# Nanobody changes against an AraC family regulator

Target, an AraC family transcriptional regulator from Lachnospiraceae (possibly a single domain): MIGWNEGVTNAISYIEENLDKELDIKDIADKAYVSAFYFQKIFHVLCEFTVGEYIRNRRLTLAAEKLASTDARVIDVALKYGYDAPDSFGRGF

Starting nanobody: QVQLQESGGGLVQAGGSLRLSCAASGSIISKNIVTWYRQAPGKQREWVATMLKSGIIAYASSVEGRFTLSRDNAKNTVYLQMNSLKPEDTAVYYCNLLGKRGHYWGQGTQVTVSS

The predicted pose of the binder on its target:
Amino acid sequence: MIGWNEGVTNAISYIEENLDKELDIKDIADKAYVSAFYFQKIFHVLCEFTVGEYIRNRRLTLAAEKLASTDARVIDVALKYGYDAPDSFGRGF
Amino acid sequence: QVQLQESGGGLVQAGGSLRLSCAASGSIISKNIVTWYRQAPGKQREWVATMLKSGIIAYASSVEGRFTLSRDNAKNTVYLQMNSLKPEDTAVYYCNLLGKRGHYWGQGTQVTVSS
Repeated sequence: MIGWNEGVTNAISYIEENLDKELDIKDIADKAYVSAFYFQKIFHVLCEFTVGEYIRNRRLTLAAEKLASTDARVIDVALKYGYDAPDSFGRGF
Repeated sequence: QVQLQESGGGLVQAGGSLRLSCAASGSIISKNIVTWYRQAPGKQREWVATMLKSGIIAYASSVEGRFTLSRDNAKNTVYLQMNSLKPEDTAVYYCNLLGKRGHYWGQGTQVTVSS
């Protein structure tokens, strides 16, 4: 697992720095130099989240900060961070 | 009710060092992904570093080589050692825990780096 630590750190950095954009599993896995399929397995073992769950939870952190610091409407924040409907987003709090 | 408390912030000259602490009221540090964020006035919250449950650590490129994240599970505390501080590191620093059982964050500690 020595080489995987560096790959995983690259992928985490990529995710965290791009949470407000579309994130494609292939691009994330490329940062770790593995296939998307294999990255999903590694990530789940290390984090106990799927890649999608991790991204969703990080985006909730950014959305909560945005709502607390601005007059942004819930719908506008939900769409920016990739939620399909405001009630899905609201339940994340 | 779990609470997080950041501490260790303050005023320091450029080139100096500070160590931030994030202490939890329960034994939850080892059960969660730990992330530090920072937010300067008028800017969006910026990711600083993340430690996975396994202990693997990722750093933002702006701090890599200068900041070191560590944890002490017996004290239920995470530390962010910040060396070679620059004025652009001035911000409120927030500790965040993410886990399957909850999502926790603190109220932040101010770090001010004077030129």

Residues are numbered sequentially along each chain, without an antibody numbering scheme. The site was mostly helical. One target helix presented Asn5, Thr9, Ile12, Ser13 and Glu16, and another presented Glu53, Tyr54, Asn57, Arg58, Thr61 and Glu65. Leu46, Cys47 and the loop residues Glu48 and Phe49 completed the surface.

All structures and outcomes here were predicted by computation, and none was tested experimentally. Each design was built on the best one so far, called the working design, and compared with it.

## CDR2 and the target's Leu46–Glu48 stretch

In the predictions, K53S appeared to be neutral. The binder's Lys53 had packed against target Glu48 and formed a salt bridge with it, whereas the short serine hydrogen-bonded to the backbone of target Leu46. Binder Ser54 also settled against Leu46. The new contacts may have offset the lost charge pair, and the starting nanobody remained the working design.

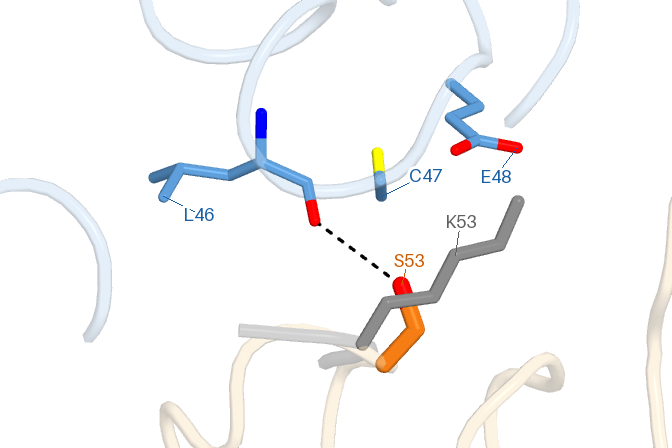
K53S beside target Leu46, Cys47 and Glu48, with the old side chain gray, the new one orange and target residues blue. In every panel, a dashed line is a polar contact in that particular model; the discussion ignores those that don't recur across predictions.

For L52I, I57V and G99S together, the computed call was better. The binder's Leu52 had rested on target Cys47, while isoleucine also reached Ile12 and Leu46, suggesting that its branched shape suited this hydrophobic patch. Binder positions 57 and 99 only grazed target Thr9 and Phe49, respectively, before and after. No change was tried alone, so the credit stayed shared, and all three entered the working design.

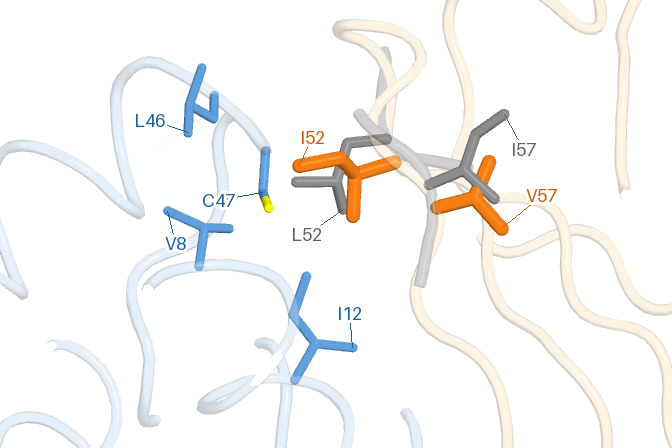
L52I and I57V with target Val8, Ile12, Leu46 and Cys47.

## CDR3, CDR2 and the helices beneath them

Introducing H103S gave a predicted improvement in binding. In CDR3, the binder's His103 had lain against target Leu60 and Thr61. Serine gave up Leu60 but both packed and hydrogen-bonded with Thr61, and binder Trp105 gained contact with target Leu62. A small hydroxyl side chain probably fitted this helix face more comfortably than a ring. Ser103 was carried forward.

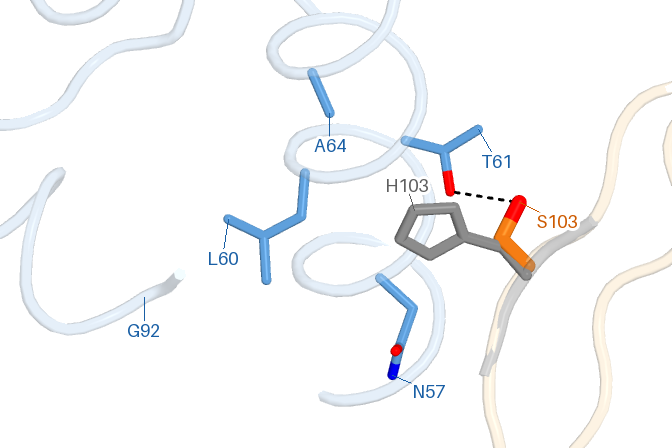
H103S with target Asn57, Leu60, Thr61, Ala64 and Gly92.

Applied to the working design, I52D, K53R and N96L strongly disfavored predicted binding. The variant could not be placed reliably on the target, so its contacts were unknown. Aspartate put a charge where binder Ile52 had met a hydrophobic patch, and leucine could not reproduce the hydrogen bond from binder Asn96 to target Arg58. Arginine kept the charge at binder position 53. Either of the first two changes might have been costly, and none of the three was kept.

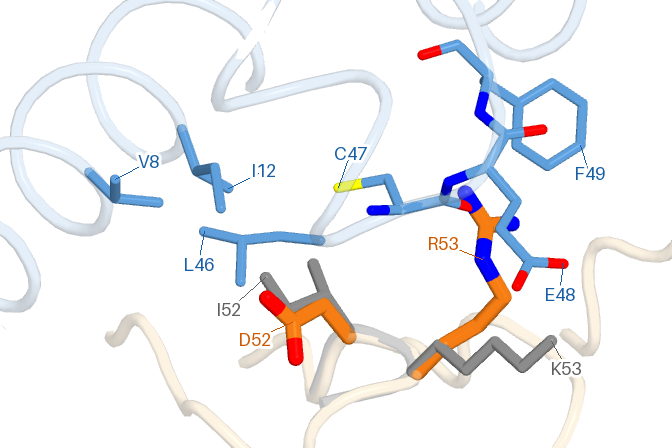
K53R and I52D, with the variant laid onto the earlier design's pose, near target Val8, Ile12, Leu46, Cys47, Glu48 and Phe49.

As modelled, A58G with L98V appeared to compromise binding. The binder's Ala58 had fitted its methyl group against target Thr9 and Ile12, while glycine only brushed the helix. Binder Leu98 had spanned target Phe49, Tyr54 and Asn57, but the shorter valine reached only Asn57. Both changes removed nonpolar packing, a plausible reason for the decline, and the pair was dropped.

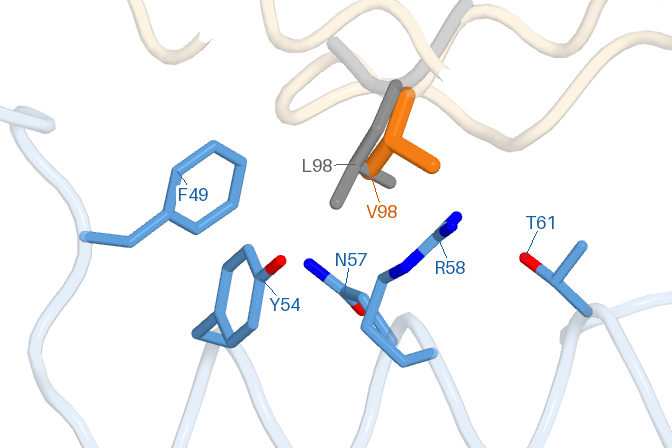
L98V with target Phe49, Tyr54, Asn57, Arg58 and Thr61.

For N96L with S103A, the predicted call was much worse. Both new binder side chains packed on target Thr61, but the hydrogen bonds from binder Asn96 to target Arg58 and from binder Ser103 to Thr61 were gone. Binder Thr35, Gln44 and Thr50 also lost their bonds to target Arg58, Lys80 and Glu16, respectively. Nonpolar contact apparently could not replace this polar network, and neither change was retained.

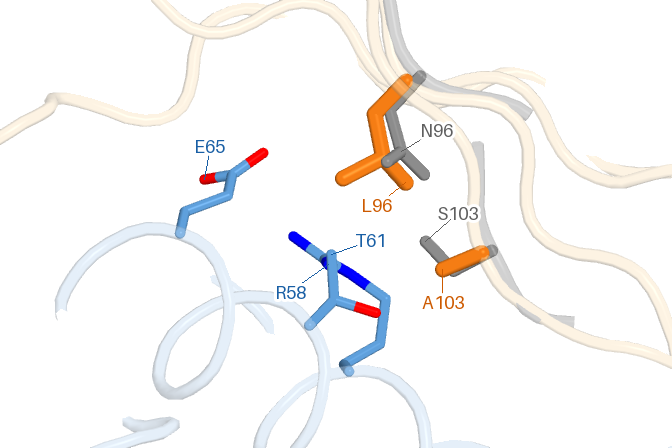
N96L and S103A with target Arg58, Thr61 and Glu65.

## Around the target's Ile12, Ser13 and Phe49

Introducing Y59P brought no real shift in predicted binding. The binder's Tyr59 had only skimmed target Ser13, and with proline the backbone at this position hydrogen-bonded to it. Binder Ser61 gained a backbone bond to target Glu17, while binder Trp105 left target Leu62. The aromatic ring seemed to contribute little here, but the working design kept it.

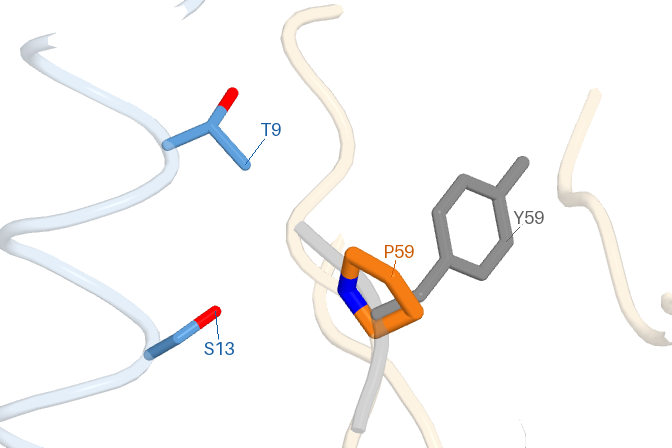
Y59P with target Thr9 and Ser13.

On the working design, T50V with L98Y was binding-neutral in the model. Valine lost the packing on target Ile12 and the hydrogen bond to Glu16 that binder Thr50 had made. Binder Tyr98 stayed on target Phe49 and Asn57, adding a hydrogen bond to Asn57 but losing Tyr54. Binder Asn96 lost its bond to target Arg58, and binder Lys100 its salt bridge to target Glu53. The contacts did not explain why so many losses were tolerated. The pair was not adopted.

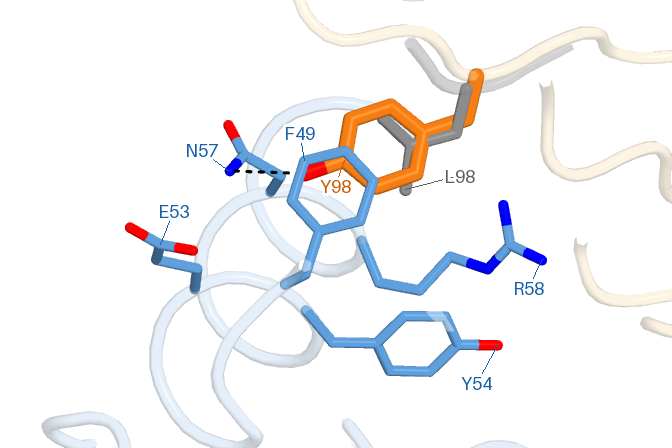
L98Y with target Phe49, Glu53, Tyr54, Asn57 and Arg58.

By the calculations, I33V with I52E appeared to be neutral. In CDR1, binder Val33 kept target Tyr54 but lost Phe49. Binder Glu52 still packed on target Ile12 and Cys47 and hydrogen-bonded to Tyr54, although it lay near the like charge of target Glu16. Glutamate's methylene groups may have stood in for some of isoleucine's packing, while binder Ser54 and Ile56 took up contact with target Leu46. The working design was unchanged.

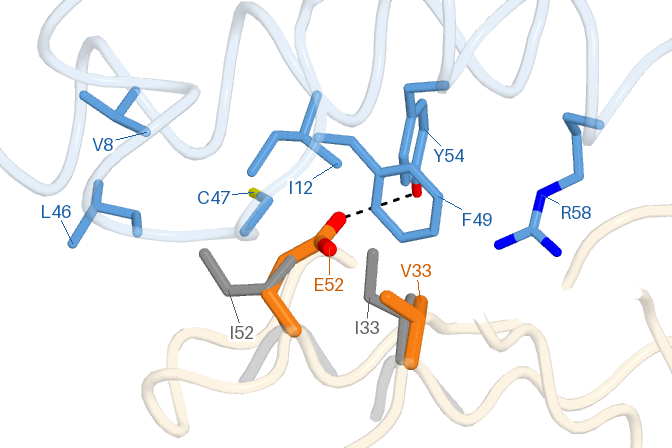
I52E and I33V with target Val8, Ile12, Leu46, Cys47, Phe49, Tyr54 and Arg58.

For I56H with K100M, the computed call was much worse. The binder's Ile56 had packed on target Asn5, while histidine found no stable partner. Binder Lys100 had lain on target Phe49, hydrogen-bonded to the Glu48 backbone and formed a salt bridge with Glu53. Methionine packed on Phe49, Glu53 and Asn57 but made neither polar link. The nanobody also bound in a different pose, perhaps because it had lost anchors in two loops. Both changes were discarded.

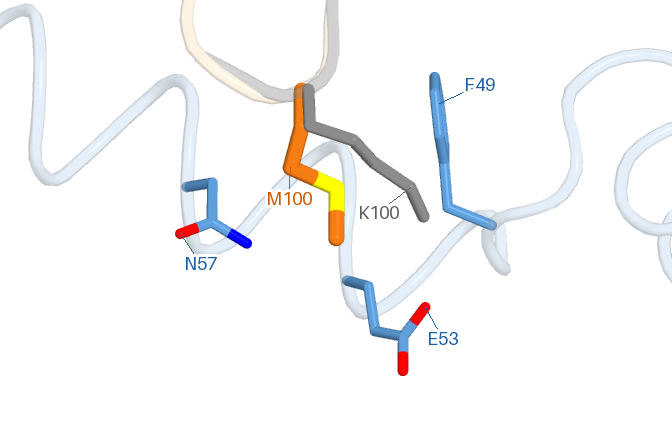
K100M near target Phe49, Glu53 and Asn57, with the old binder laid onto the new pose.

## The CDR2 tip and the patch below it

Introducing S54Y left predicted binding about where it was. The binder's Ser54 had made only glancing contact with target Leu46. Tyrosine packed against it, as did the neighboring binder residues Lys53 and Ile56. The extra contact brought no clear gain, possibly because this position lay at the rim of the interface, and serine stayed.

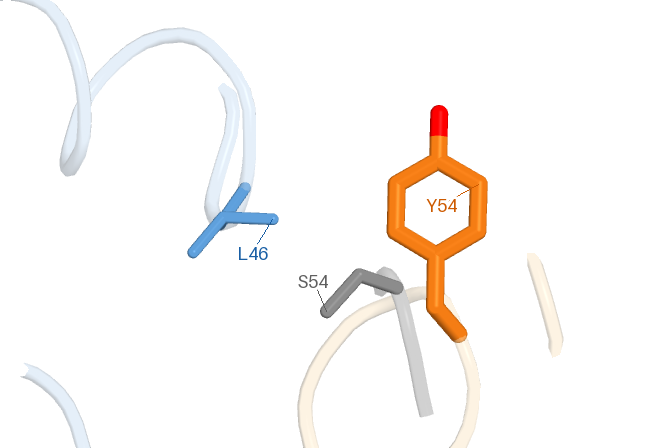
S54Y with target Leu46.

Applied together, I52Y and S103E strongly disfavored modelled binding. Binder Tyr52 kept target Ile12 and Cys47 and hydrogen-bonded to Tyr54, but lost Leu46. Binder Glu103 kept the hydrogen bond to target Thr61 and added a salt bridge to Arg58. Meanwhile, binder Tyr37, Gln44 and Thr50 lost contacts with target Leu62, Lys80 and Ile12, respectively. The larger side chains may have disturbed the overall fit despite their new bonds, and neither was kept.

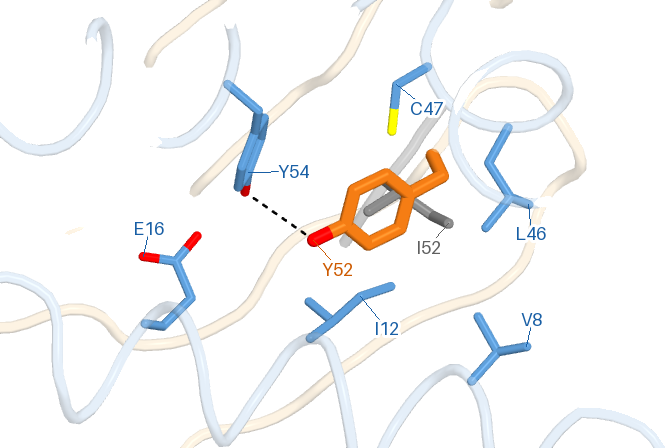
I52Y with target Val8, Ile12, Glu16, Leu46, Cys47 and Tyr54.

In the model, S54N appeared to be neutral. Like tyrosine at this binder position, asparagine turned serine's light touch on target Leu46 into packing. Three quite different side chains had now fared alike, suggesting a tolerant position. The working design retained Ser54.

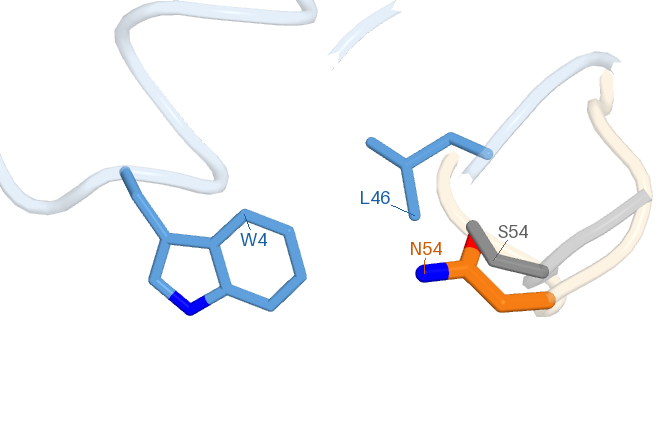
S54N with target Trp4 and Leu46.

## CDR1, CDR2 and CDR3 across the site

For I33L with I56V, the predicted call was worse. Binder Leu33 added target Cys47 to the Phe49 and Tyr54 contacts of isoleucine, and binder Val56 added target Thr9 to Asn5. However, binder Ile52 came off target Ile12, and binder Thr50 lost its hydrogen bond to target Glu16. The reshaped side chains may have gained local contact at the expense of CDR2's seating. The pair was set aside.

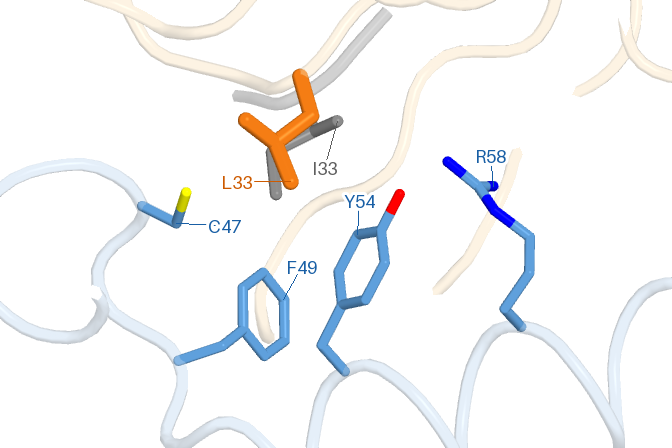
I33L with target Cys47, Phe49, Tyr54 and Arg58.

Introducing V57Y, S99F and K100D produced a decline in predicted binding. Neither aromatic ring found much to hold: binder Tyr57 only grazed target Thr9, and binder Phe99 had no lasting contact. Binder Asp100 lost lysine's links to target Glu48 and Glu53 and scarcely reached Phe49. Reversing the charge beside two glutamates was a likely cost, though it was not tested separately. None of these changes went forward.

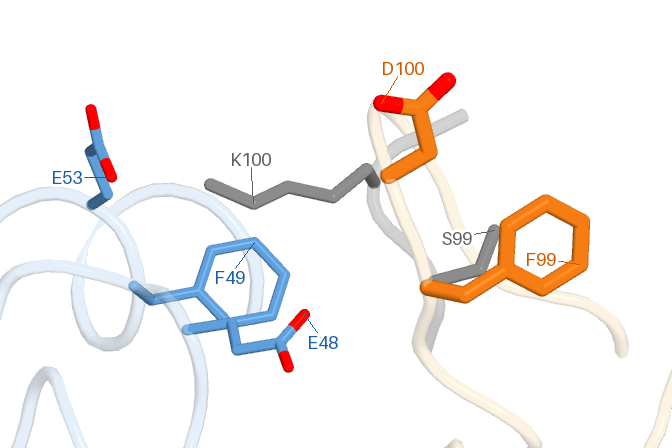
K100D and S99F with target Glu48, Phe49 and Glu53.

On the working design, Y59R with S103D disfavored computed binding. Binder Arg59 hydrogen-bonded to target Ser13 through its backbone, and binder Asp103 reproduced serine's contacts with target Thr61, so neither new charge gained a salt bridge. Binder Thr50 lost both target Ile12 and Glu16, and binder Trp105 lost target Leu62. These indirect losses may have contributed, and both changes were left out.

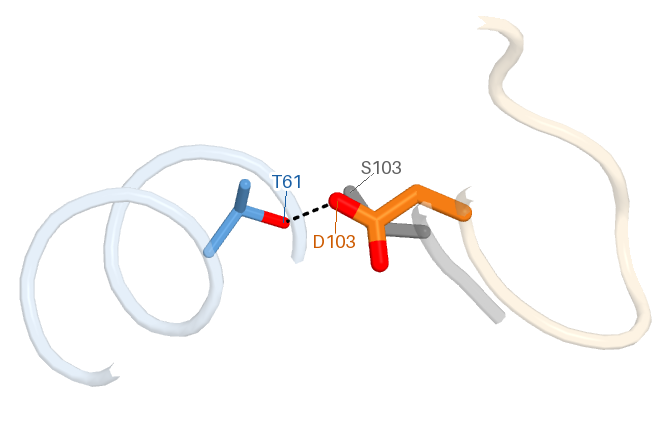
S103D with target Thr61.

As predicted by the model, I33V with K53S appeared to boost binding. This time binder Val33 held both target Phe49 and Tyr54. Binder Ser53 exchanged the salt bridge with target Glu48 for hydrogen bonds to the backbone of Leu46 and Cys47. Binder Ser54 packed on Leu46 and bonded to its backbone through both main chain and side chain. The smaller residues probably let CDR2 sit closer. Each change had appeared earlier in a neutral design, so the benefit may have depended on the pairing or on the intervening changes. Both were kept.

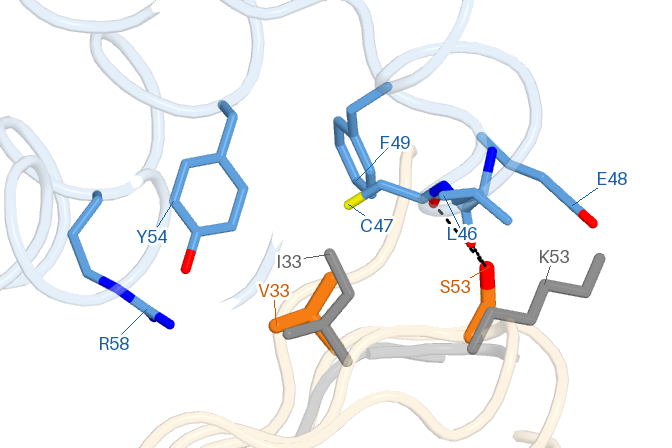
I33V and K53S with target Leu46, Cys47, Glu48, Phe49, Tyr54 and Arg58.

## The complex and the target's preferences

The best design overall carried I33V, L52I, K53S, I57V, G99S and H103S. It was predicted to bind far better than the starting nanobody, with a confidently modelled interface.

Final nanobody: QVQLQESGGGLVQAGGSLRLSCAASGSIISKNVVTWYRQAPGKQREWVATMISSGIVAYASSVEGRFTLSRDNAKNTVYLQMNSLKPEDTAVYYCNLLSKRGSYWGQGTQVTVSS

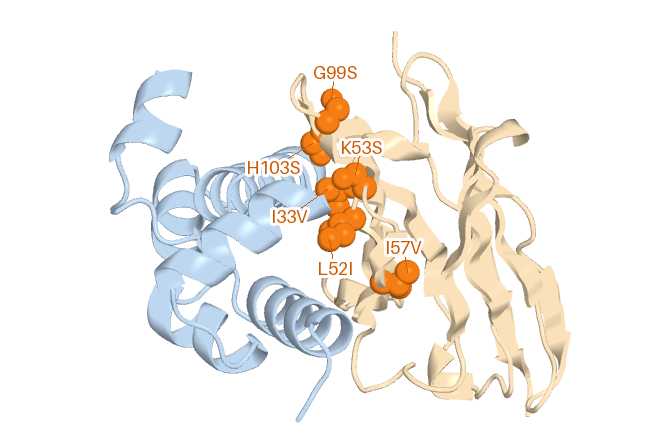
The whole final complex, with the target pale blue, the binder pale orange and side chains that differ from the start as orange spheres.

The predictions favored compact aliphatic side chains on the target's nonpolar surfaces. Binder Ile52 covered target Ile12, Leu46 and Cys47, with binder Ile56 and Ala58 along the first helix. Binder Val33 and Leu98 flanked target Phe49, and framework Trp47 lay across target Ser13, Glu16 and Glu17.

Around that packing, they favored small polar binder residues: Ser53 against the target's Leu46–Cys47 backbone, Ser103 at target Thr61, Thr50 at target Glu16, and Thr35 and Asn96 at target Arg58. Positive side chains suited the acidic spots, with binder Lys100 at target Glu53 and binder Arg45 at target Glu65. Binder position 54 tolerated varied side chains, and position 59 accepted proline.

The predictions argued against leucine at binder position 96, acidic residues at 103, removing the positive charge at 100, replacing Ile56, trimming 58 and 98 together, and aspartate or tyrosine at 52, although glutamate was tolerated there. These warnings all came from combined changes, so individual blame remained uncertain. Overall, the models favored a close fit that preserved the surrounding hydrogen bonds over larger side chains that merely added contacts.